# Side-chain changes in a nanobody against a Burkholderiales A/B barrel protein

Target, a stress-response A/B barrel domain-containing protein from Burkholderiales (possibly one domain of it): MIKHIVMWNIRGETADKKRVSALFVKSRFETLIGVIPGLTSLEVGLDTSGVDYACDVVLYTEFADQQALENYATHPEHLRVKQEIGDLRISRYQVDYPWDVAETVERAI

Starting nanobody: QVQLQESGGGLVQAGGSLRLSCAASGSSLSSYHTTWYRQAPGKQREWVATMLPGGGTVYASSVEGRFTLSRDNAKNTVYLQMNSLKPEDTAVYYCNLLRGTVSYWGQGTQVTVSS

Predicted starting complex, target first:
């Protein structure tokens, strides 16, 4: 299983405009639920901390394997979402890592 | 059972204006993202603008400053005011309602901008 976690800052002149744009980004990514083969989890979170070094939005995804993640990168529905949210994303940070459910249970104890 | 009726399309000269309407029945628009898409012959469908349930709006860069969304809750209708129209705005315009993964489409209204 692969976790693919992306964070963005969102374009906006005011906090209200950034929030509207972040909610829009969230809604577009949520259209991918049940549509992308091997995408096993998708969550979009909006920052509530308000600290200077916080990003505005996080995309949290899980994929069955590396091949599913690679197929997602070029999937027509993912490309549609990228086109719709365009330049609203003004900075990008990303971490990808493998994750094993058995290892997760062991760590949670 | 949500139904959508688009209207307000037509022929207009470059620099002119049109107002499109998306009237909904069967549910309140205020619970949906209301989106306008457009599709020109031989091109992929293009996102134009979205109104969020809370009334916030987002526009494609190609139309920002020229197109304005508004909503009349009493008529359960979203409007797209299109000003300073260009020939490249020529397309069939579709209204879409989205909540989560559930979506409804209208039949489209033709907009033709002559040069």
């Amino acid at each position: 299983m692969i976790k693919h976690i992306v964070m963005w800052n969102i374009r906006g002149e005011t906090a209200d405009k950034k929030r509207v744009s972040a909610l829009f980004v969230k809604s577009r990514f949520e259209t991918l639920i049940g549509v992308i083969p091997g995408l096993t989890s998708l969550e979009v979170g909006l920052d509530t901390s308000g600290v200077d070094y916080a990003c505005d939005v996080v995309l949290y995804t899980e994929f069955a394997d590396q091949q599913a993640l690679e197929n997602y990168a070029t999937h027509p529905e993912h490309l549609r979402v990228k086109q719709e949210i365009g330049d609203l994303r003004i900075s990008r940070y990303q971490v990808d890592y493998p994750w094993d459910v058995a290892e997760t249970v062991e760590r949670a104890i | 059972q949500v139904q959508l009726q688009e209207s307000g399309g037509g022929l207009v000269q470059a620099g002119g204006s049109l107002r499109l309407s998306c009237a909904a029945s069967g549910s309140s628009l205020s619970s949906y993202h209301t989106t306008w898409y457009r599709q020109a012959p031989g091109k992929q469908r293009e996102w134009v603008a979205t109104m969020l349930p809370g009334g916030g709006t987002v526009y494609a860069s190609s139309v920002e400053g020229r197109f304005t969304l508004s909503r009349d809750n009493a008529k359960n209708t979203v409007y797209l005011q299109m000003n300073s129209l260009k020939p490249e705005d020529t397309a069939v315009y579709y209204c879409n309602l989205l909540r989560g993964t559930v979506s409804y489409w209208g039949q489209g209204t033709q907009v033709t901008v002559s040069s």

The site centred on a target helix bearing Val20, Leu23, Phe24, Ser27, Arg28 and Thr31. The binder's Trp47, Thr50 and Val58 surrounded Phe24, while its Leu52 lay against Val20 and Leu23, His33 against Ser27, and Leu98 against Thr31. Its framework Tyr37 hydrogen-bonded to the target's Arg28 and Glu84, and Trp47 also touched Glu84. Numbering is sequential along each chain and follows no antibody scheme.

None of these binders was made or assayed; all structures and binding effects were computed. Each variant was built on and compared with the template, the best design up to that point.

## H33Y and V58Y

With H33Y and V58Y, recognition of the target was predicted to deteriorate sharply. The binder's His33 in CDR1 had rested on the target's Ser27, and Val58 in CDR2 on Phe24. Two larger rings may have crowded the helix, but no reliable complex emerged to show it.

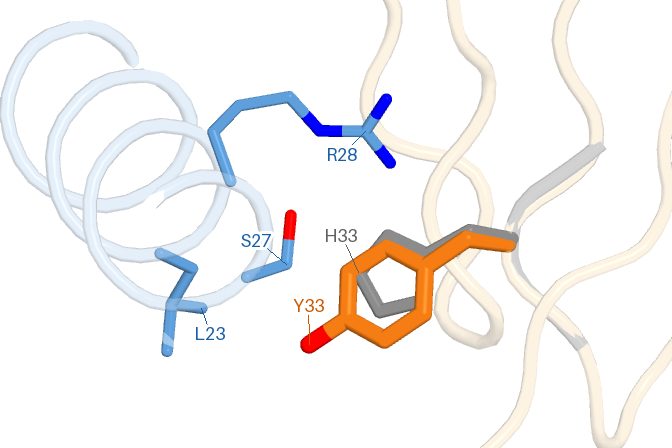
H33Y overlaid on the template's pose near target Leu23, Ser27 and Arg28, with the old side chain gray, the new one orange and target residues blue. The close-ups each come from a single predicted structure, whose polar contacts are dashed; the text counts only contacts that most of the models share.

## V58P, L98F and T101P

The variant with V58P, L98F and T101P underperformed the template by a wide predicted margin. It replaced binder side chains that had touched the target's Phe24 and Thr31 and grazed Glu30 and Ile33. Its placement was uncertain, perhaps because proline restricts the backbone and removes an amide hydrogen.

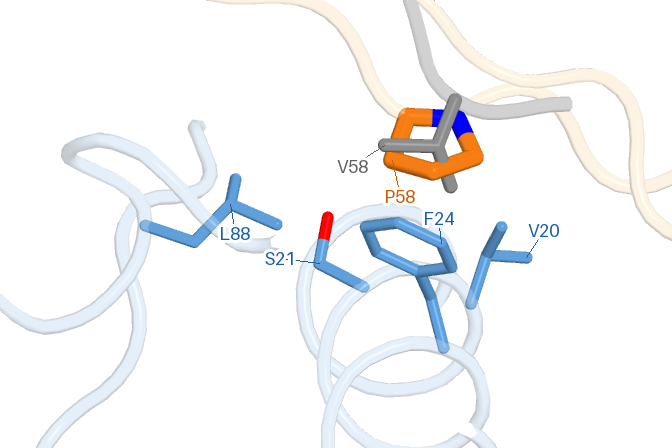
V58P with target Val20, Ser21, Phe24 and Leu88.

## T50R, G56E and T101E

For T50R, G56E and T101E, computed binding was greatly weakened. The binder's Thr50 had sat against the target's Phe24, whereas Gly56 and Thr101 only skimmed the surface. No dependable pose was found. Burying a long, charged arginine beside Phe24 was one plausible cost.

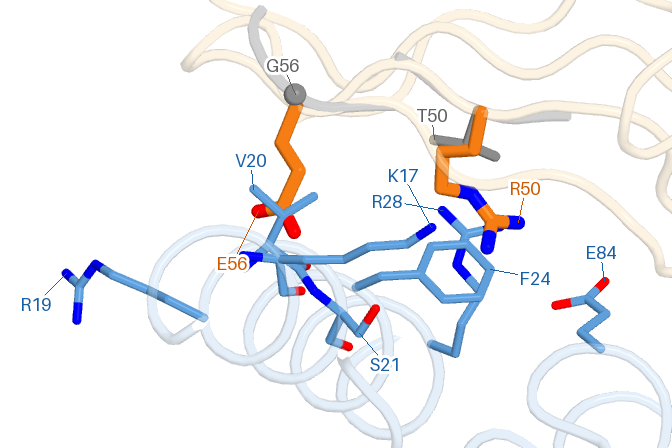
T50R and G56E overlaid on the template's pose near target Lys17, Val20, Phe24 and Glu84.

## T35P and V58I

Carrying T35P and V58I, the binder was expected to lose much affinity. Its Thr35 had brushed the target's Arg28, and proline there made no lasting contact. Ile58 kept Phe24 and added Val20 and Ser21, but the binder shifted, losing the His33 contact with Ser27 and the Tyr37 hydrogen bond to Glu84. Proline may have distorted the supporting strand.

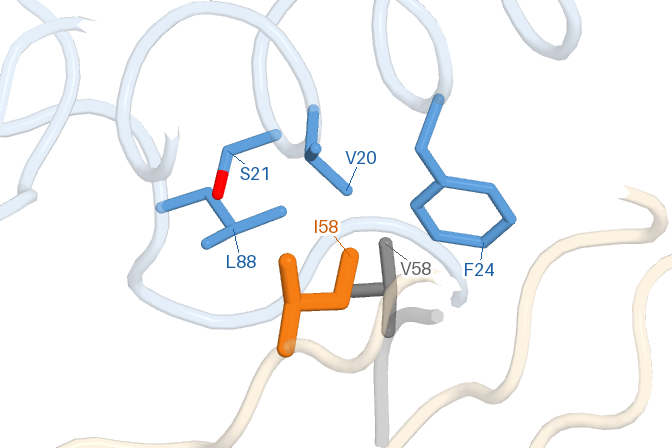
V58I with target Val20, Ser21, Phe24 and Leu88.

## L52Y and T57I

L52Y and T57I sent predicted binding steeply downward. The binder's Leu52 had fitted against the target's aliphatic Val20 and Leu23, with Thr57 at the edge of Val20. A rigid tyrosine ring might suit that patch less well, though the complex was too uncertain to tell.

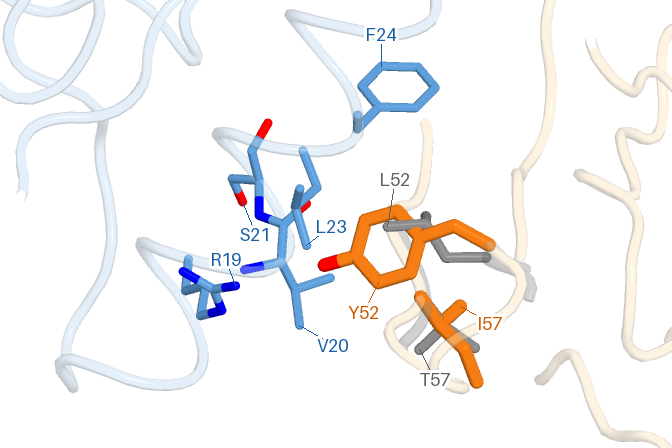
L52Y and T57I overlaid on the template's pose near target Val20, Leu23 and Phe24.

## H33D, V58A and L98I

With H33D, V58A and L98I, the binder was expected to bind far less avidly. The changes altered its contacts with the target's Ser27, Phe24 and Thr31 all at once, and no convincing pose remained. Aspartate may have been costly to shield from water beside the helix.

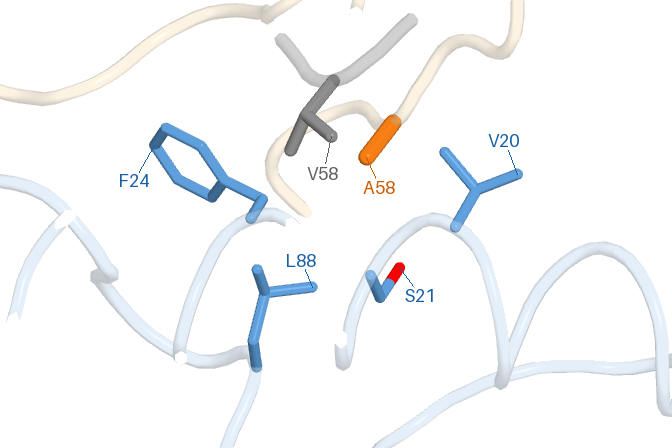
V58A with target Val20, Ser21, Phe24 and Leu88.

## G56D, T57S and L98E

Once G56D, T57S and L98E were made, predicted recognition deteriorated severely. The binder's Gly56 and Thr57 had only bordered the target's Val20, but Leu98 had offered Thr31 a nonpolar surface. Glutamate might in principle have paired with nearby Arg28, yet no stable arrangement was modelled.

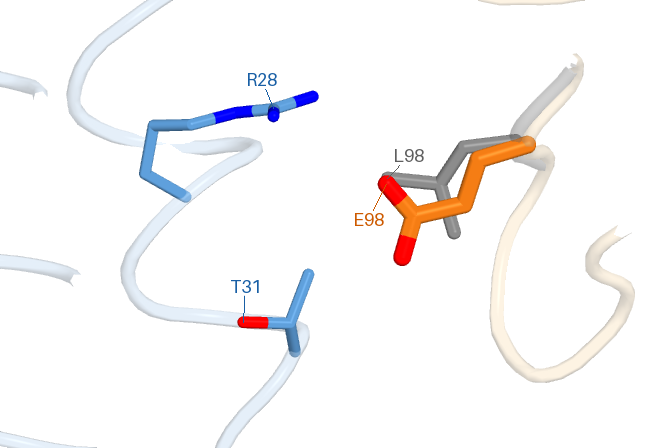
L98E overlaid on the template's pose near target Arg28 and Thr31.

## L98F and G100D

The binder with L98F and G100D fell far short of the template in prediction. In CDR3, Phe98 lay on the target's Glu30 instead of Thr31, and Asp100 lost the glycine's faint contact with Thr31. These small differences did not explain so large a drop.

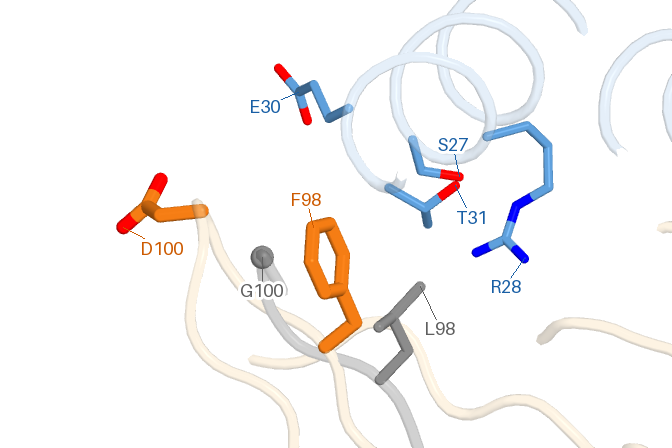
L98F and G100D with target Ser27, Arg28, Glu30 and Thr31.

## S31K, H33Y and V58P

For S31K, H33Y and V58P, the computed verdict was much weaker binding. The binder's Ser31 had made no regular contact, so suspicion fell more on the residues that had faced the target's Ser27 and Phe24. Without a trustworthy pose, the cause stayed open.

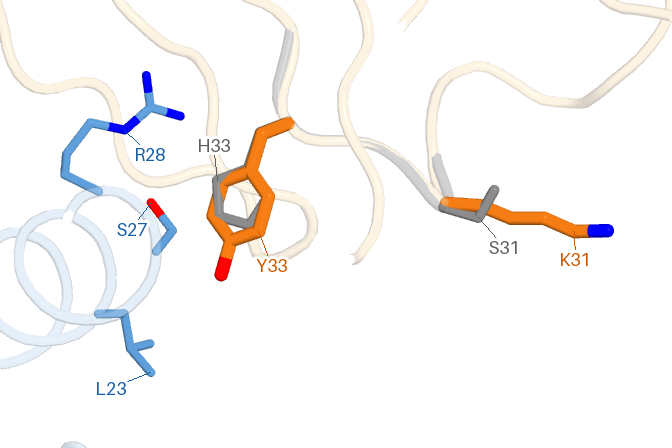
H33Y and S31K overlaid on the template's pose near target Leu23, Ser27 and Arg28.

## G56R and G100K

Given G56R and G100K, the binder's predicted affinity fell heavily. Both glycines had lain at the margin, by the target's Val20 and Thr31. The variant could not be placed reliably; long, charged side chains may have crowded the rim or altered the loops.

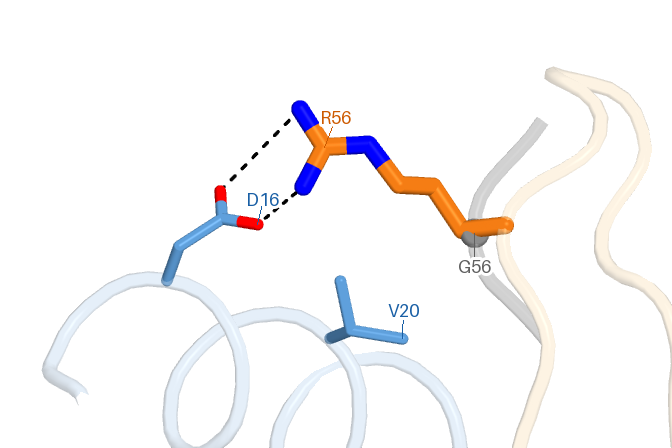
G56R with target Asp16 and Val20.

## T50V and L98T

With T50V and L98T, the predicted direction was strongly downward. Valine removed the binder's hydroxyl beside the target's Phe24, and threonine shortened the side chain reaching Thr31. Lost reach was a possible cause, but no credible complex was available to confirm it.

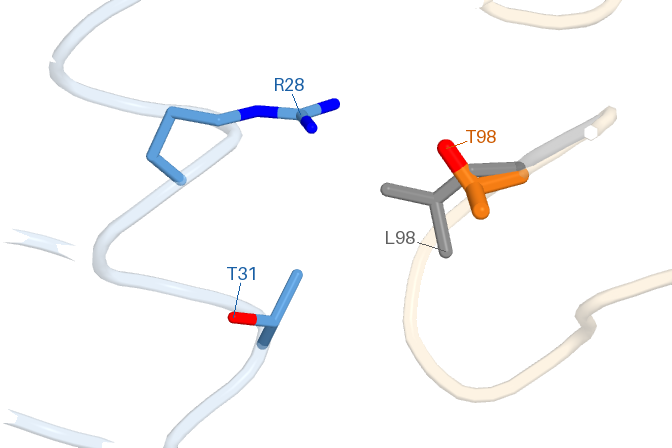
L98T overlaid on the template's pose near target Arg28 and Thr31.

## L52I, G56S and T101R

With L52I, G56S and T101R, the binder was modelled as binding less avidly. Its Ile52 kept the target's Val20 but lost Leu23, while Ser56 met Val20 and Arg101 met Ile33. Thr35 gained a hydrogen bond to Arg28, but Tyr37 lost its bond to Glu84, and Val58 left Phe24. The new contacts apparently did not repay the losses.

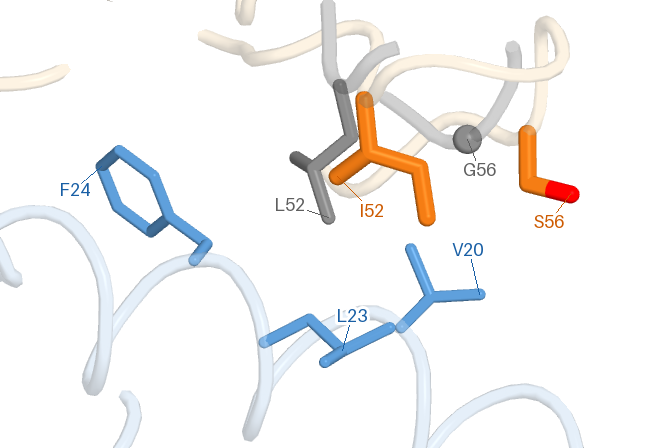
L52I and G56S with target Val20, Leu23 and Phe24.

## H33F, V58A and L98F

When H33F, V58A and L98F were made, predicted recognition improved, and this variant became the template. The binder's Phe33 kept the target's Ser27 and added Phe24. Phe98 moved from Thr31 onto Phe24, Ser27 and Arg28, while Ala58 traded Phe24 for Ser21.

The pose shifted: the binder's Trp47 reached the target's Gly86 and Leu88, Tyr59 formed a backbone hydrogen bond with Arg11, and Tyr37 lost its hydrogen bond to Glu84. The new rings plausibly enclosed Phe24 while alanine made room. V58A and L98F had both appeared in poorer variants, so the credit belonged to the combination.

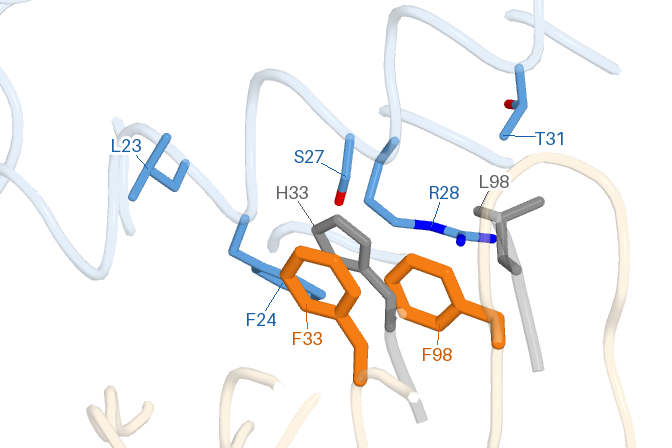
L98F and H33F with target Leu23, Phe24, Ser27, Arg28 and Thr31.

## F33Y, F98Q and G100D

The variant with F33Y, F98Q and G100D greatly underperformed the new template in prediction. Both binder rings on the target's Phe24 gave way to more polar side chains, and a charge appeared near Thr31. No firm pose resulted, consistent with a need for nonpolar cover over Phe24.

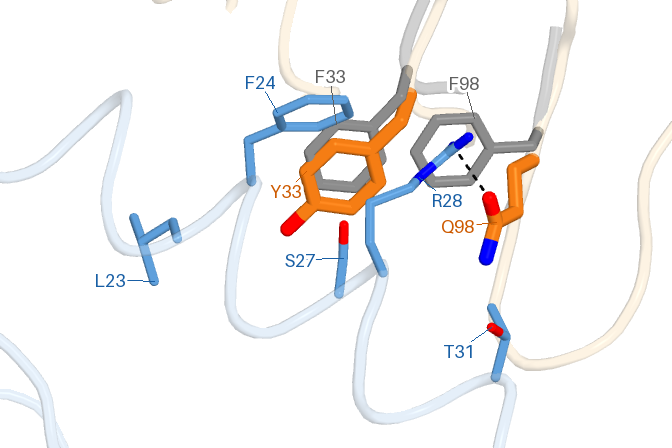
F98Q and F33Y with target Leu23, Phe24, Ser27, Arg28 and Thr31.

## F33P and A58V

For F33P and A58V, computed binding was much weakened. The binder's Pro33 lost the target's Phe24 and scarcely reached Ser27, while Val58 returned to Phe24. In the shifted pose Tyr37 regained hydrogen bonds to Arg28 and Glu84, but Trp47 left Gly86. Those bonds seemingly could not make up for the lost packing.

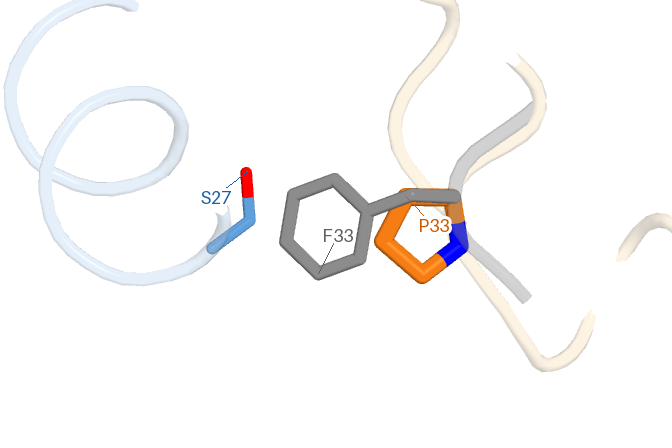
F33P with target Ser27, the old binder overlaid on the new pose.

## T50M, T57Y and Y59D

With T50M, T57Y and Y59D aboard, expected affinity fell sharply. The binder's Met50 touched the target's Val20 as well as Phe24, and Tyr57 only grazed Lys17 and Val20. Asp59 replaced the backbone bond to Arg11 with a salt bridge to Lys17, but sat near the like-charged Glu13. Trp47 lost Phe24, Glu84 and Gly86, perhaps displaced by the longer methionine.

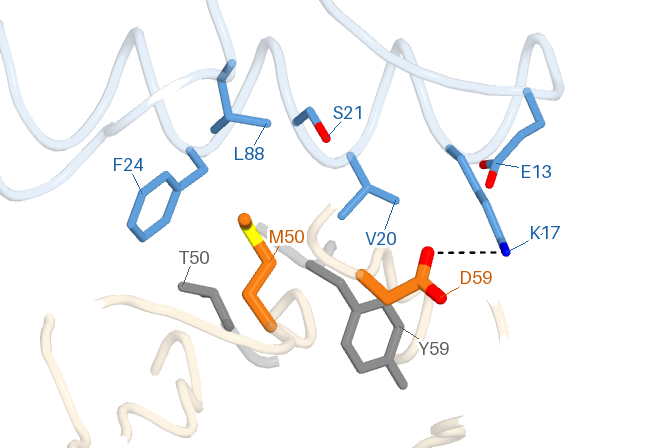
T50M and Y59D with target Glu13, Lys17, Val20 and Phe24.

## F33Y, F98I and T101P

F33Y, F98I and T101P moved predicted binding downward. The binder's Tyr33 retained the target's Phe24 and Ser27, so tyrosine could fit there, and Pro101 just brushed Thr31. Ile98 held only Arg28, making its lost cover of Phe24 and Ser27 the likeliest cost.

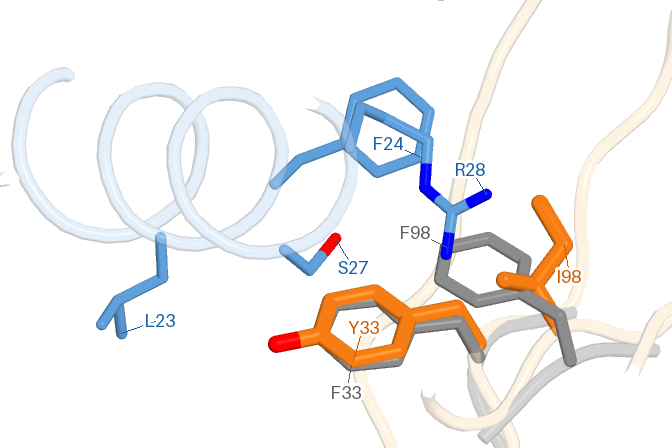
F33Y and F98I with target Leu23, Phe24, Ser27 and Arg28.

## G56V, T57N and A58V

With G56V, T57N and A58V, the binder was predicted to bind much less avidly. It took a different pose, with its residues 56 and 57 away from the target's Val20, and Val58 on Leu23 rather than Ser21. Added bulk in CDR2 may have prevented the earlier fit.

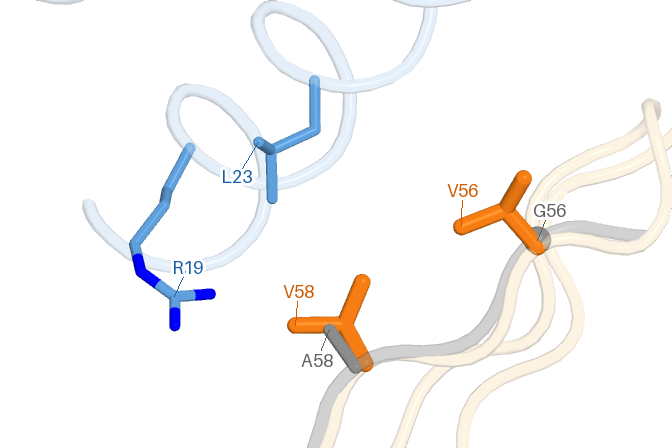
A58V and G56V with target Arg19 and Leu23, the old binder overlaid on the new pose.

## G54S and T101R

When G54S and T101R were made, predicted recognition improved, and both were kept. Neither Gly54 nor Ser54 of the binder held any contact. Thr101 had also been free, but Arg101 lay against the target's Thr31 and hydrogen-bonded to the backbone of Thr31 and Ile33. Arginine's length and hydrogen-bond donors suit exposed carbonyls, making it the likelier contributor. It was never tried alone, however, and had appeared in a poorer variant of the starting design.

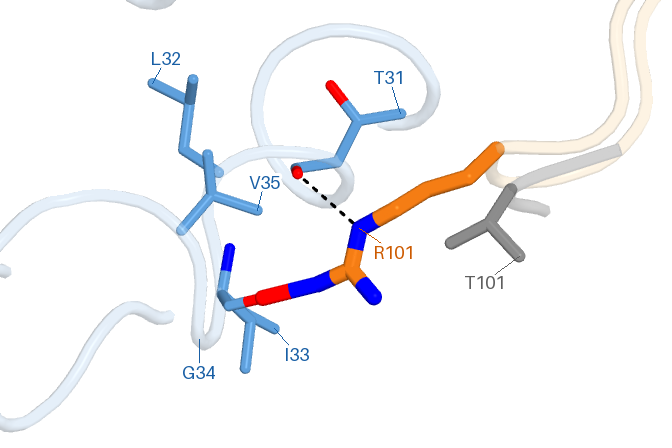
T101R with target Thr31, Leu32, Ile33, Gly34 and Val35.

## The resulting design

The best design carried H33F, G54S, V58A, L98F and T101R. It was predicted to bind far better than the start, with a confidently modelled interface.

Final nanobody: QVQLQESGGGLVQAGGSLRLSCAASGSSLSSYFTTWYRQAPGKQREWVATMLPSGGTAYASSVEGRFTLSRDNAKNTVYLQMNSLKPEDTAVYYCNLFRGRVSYWGQGTQVTVSS

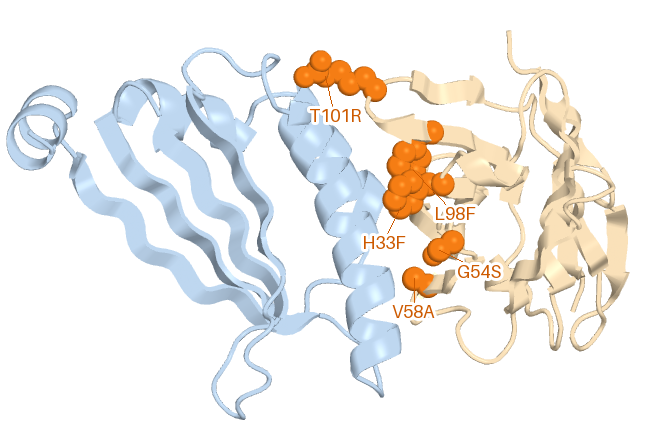
The whole final complex, with the target pale blue, the binder pale orange and side chains differing from the start as orange spheres.

## What the target wants from a binder

The predictions favored nonpolar enclosure of the target's Phe24, by phenylalanines at binder positions 33 and 98 together with Trp47 and a compact Thr50. Leucine at 52 covered the target's Val20 and Leu23, and a small alanine at 58 fitted against Ser21.

Around that core, the favored design used its framework extensively. Trp47 spanned the target's Glu84, Ile85, Gly86 and Leu88, and Tyr37 bonded to the Glu84 backbone. Tyr59, Ser61 and Glu64 engaged the target's Arg11, the last through a salt bridge, and Ser61 also bonded to Asp87. At the other edge, a long hydrogen-bond donor, Arg101, reached the backbone of Thr31 and Ile33.

The predictions disfavored variants with prolines, added acidic residues, smaller side chains at binder position 98, longer ones at 50, or replacements for Gly56 and Gly100. Because every variant combined changes, these cautions describe patterns rather than isolated effects.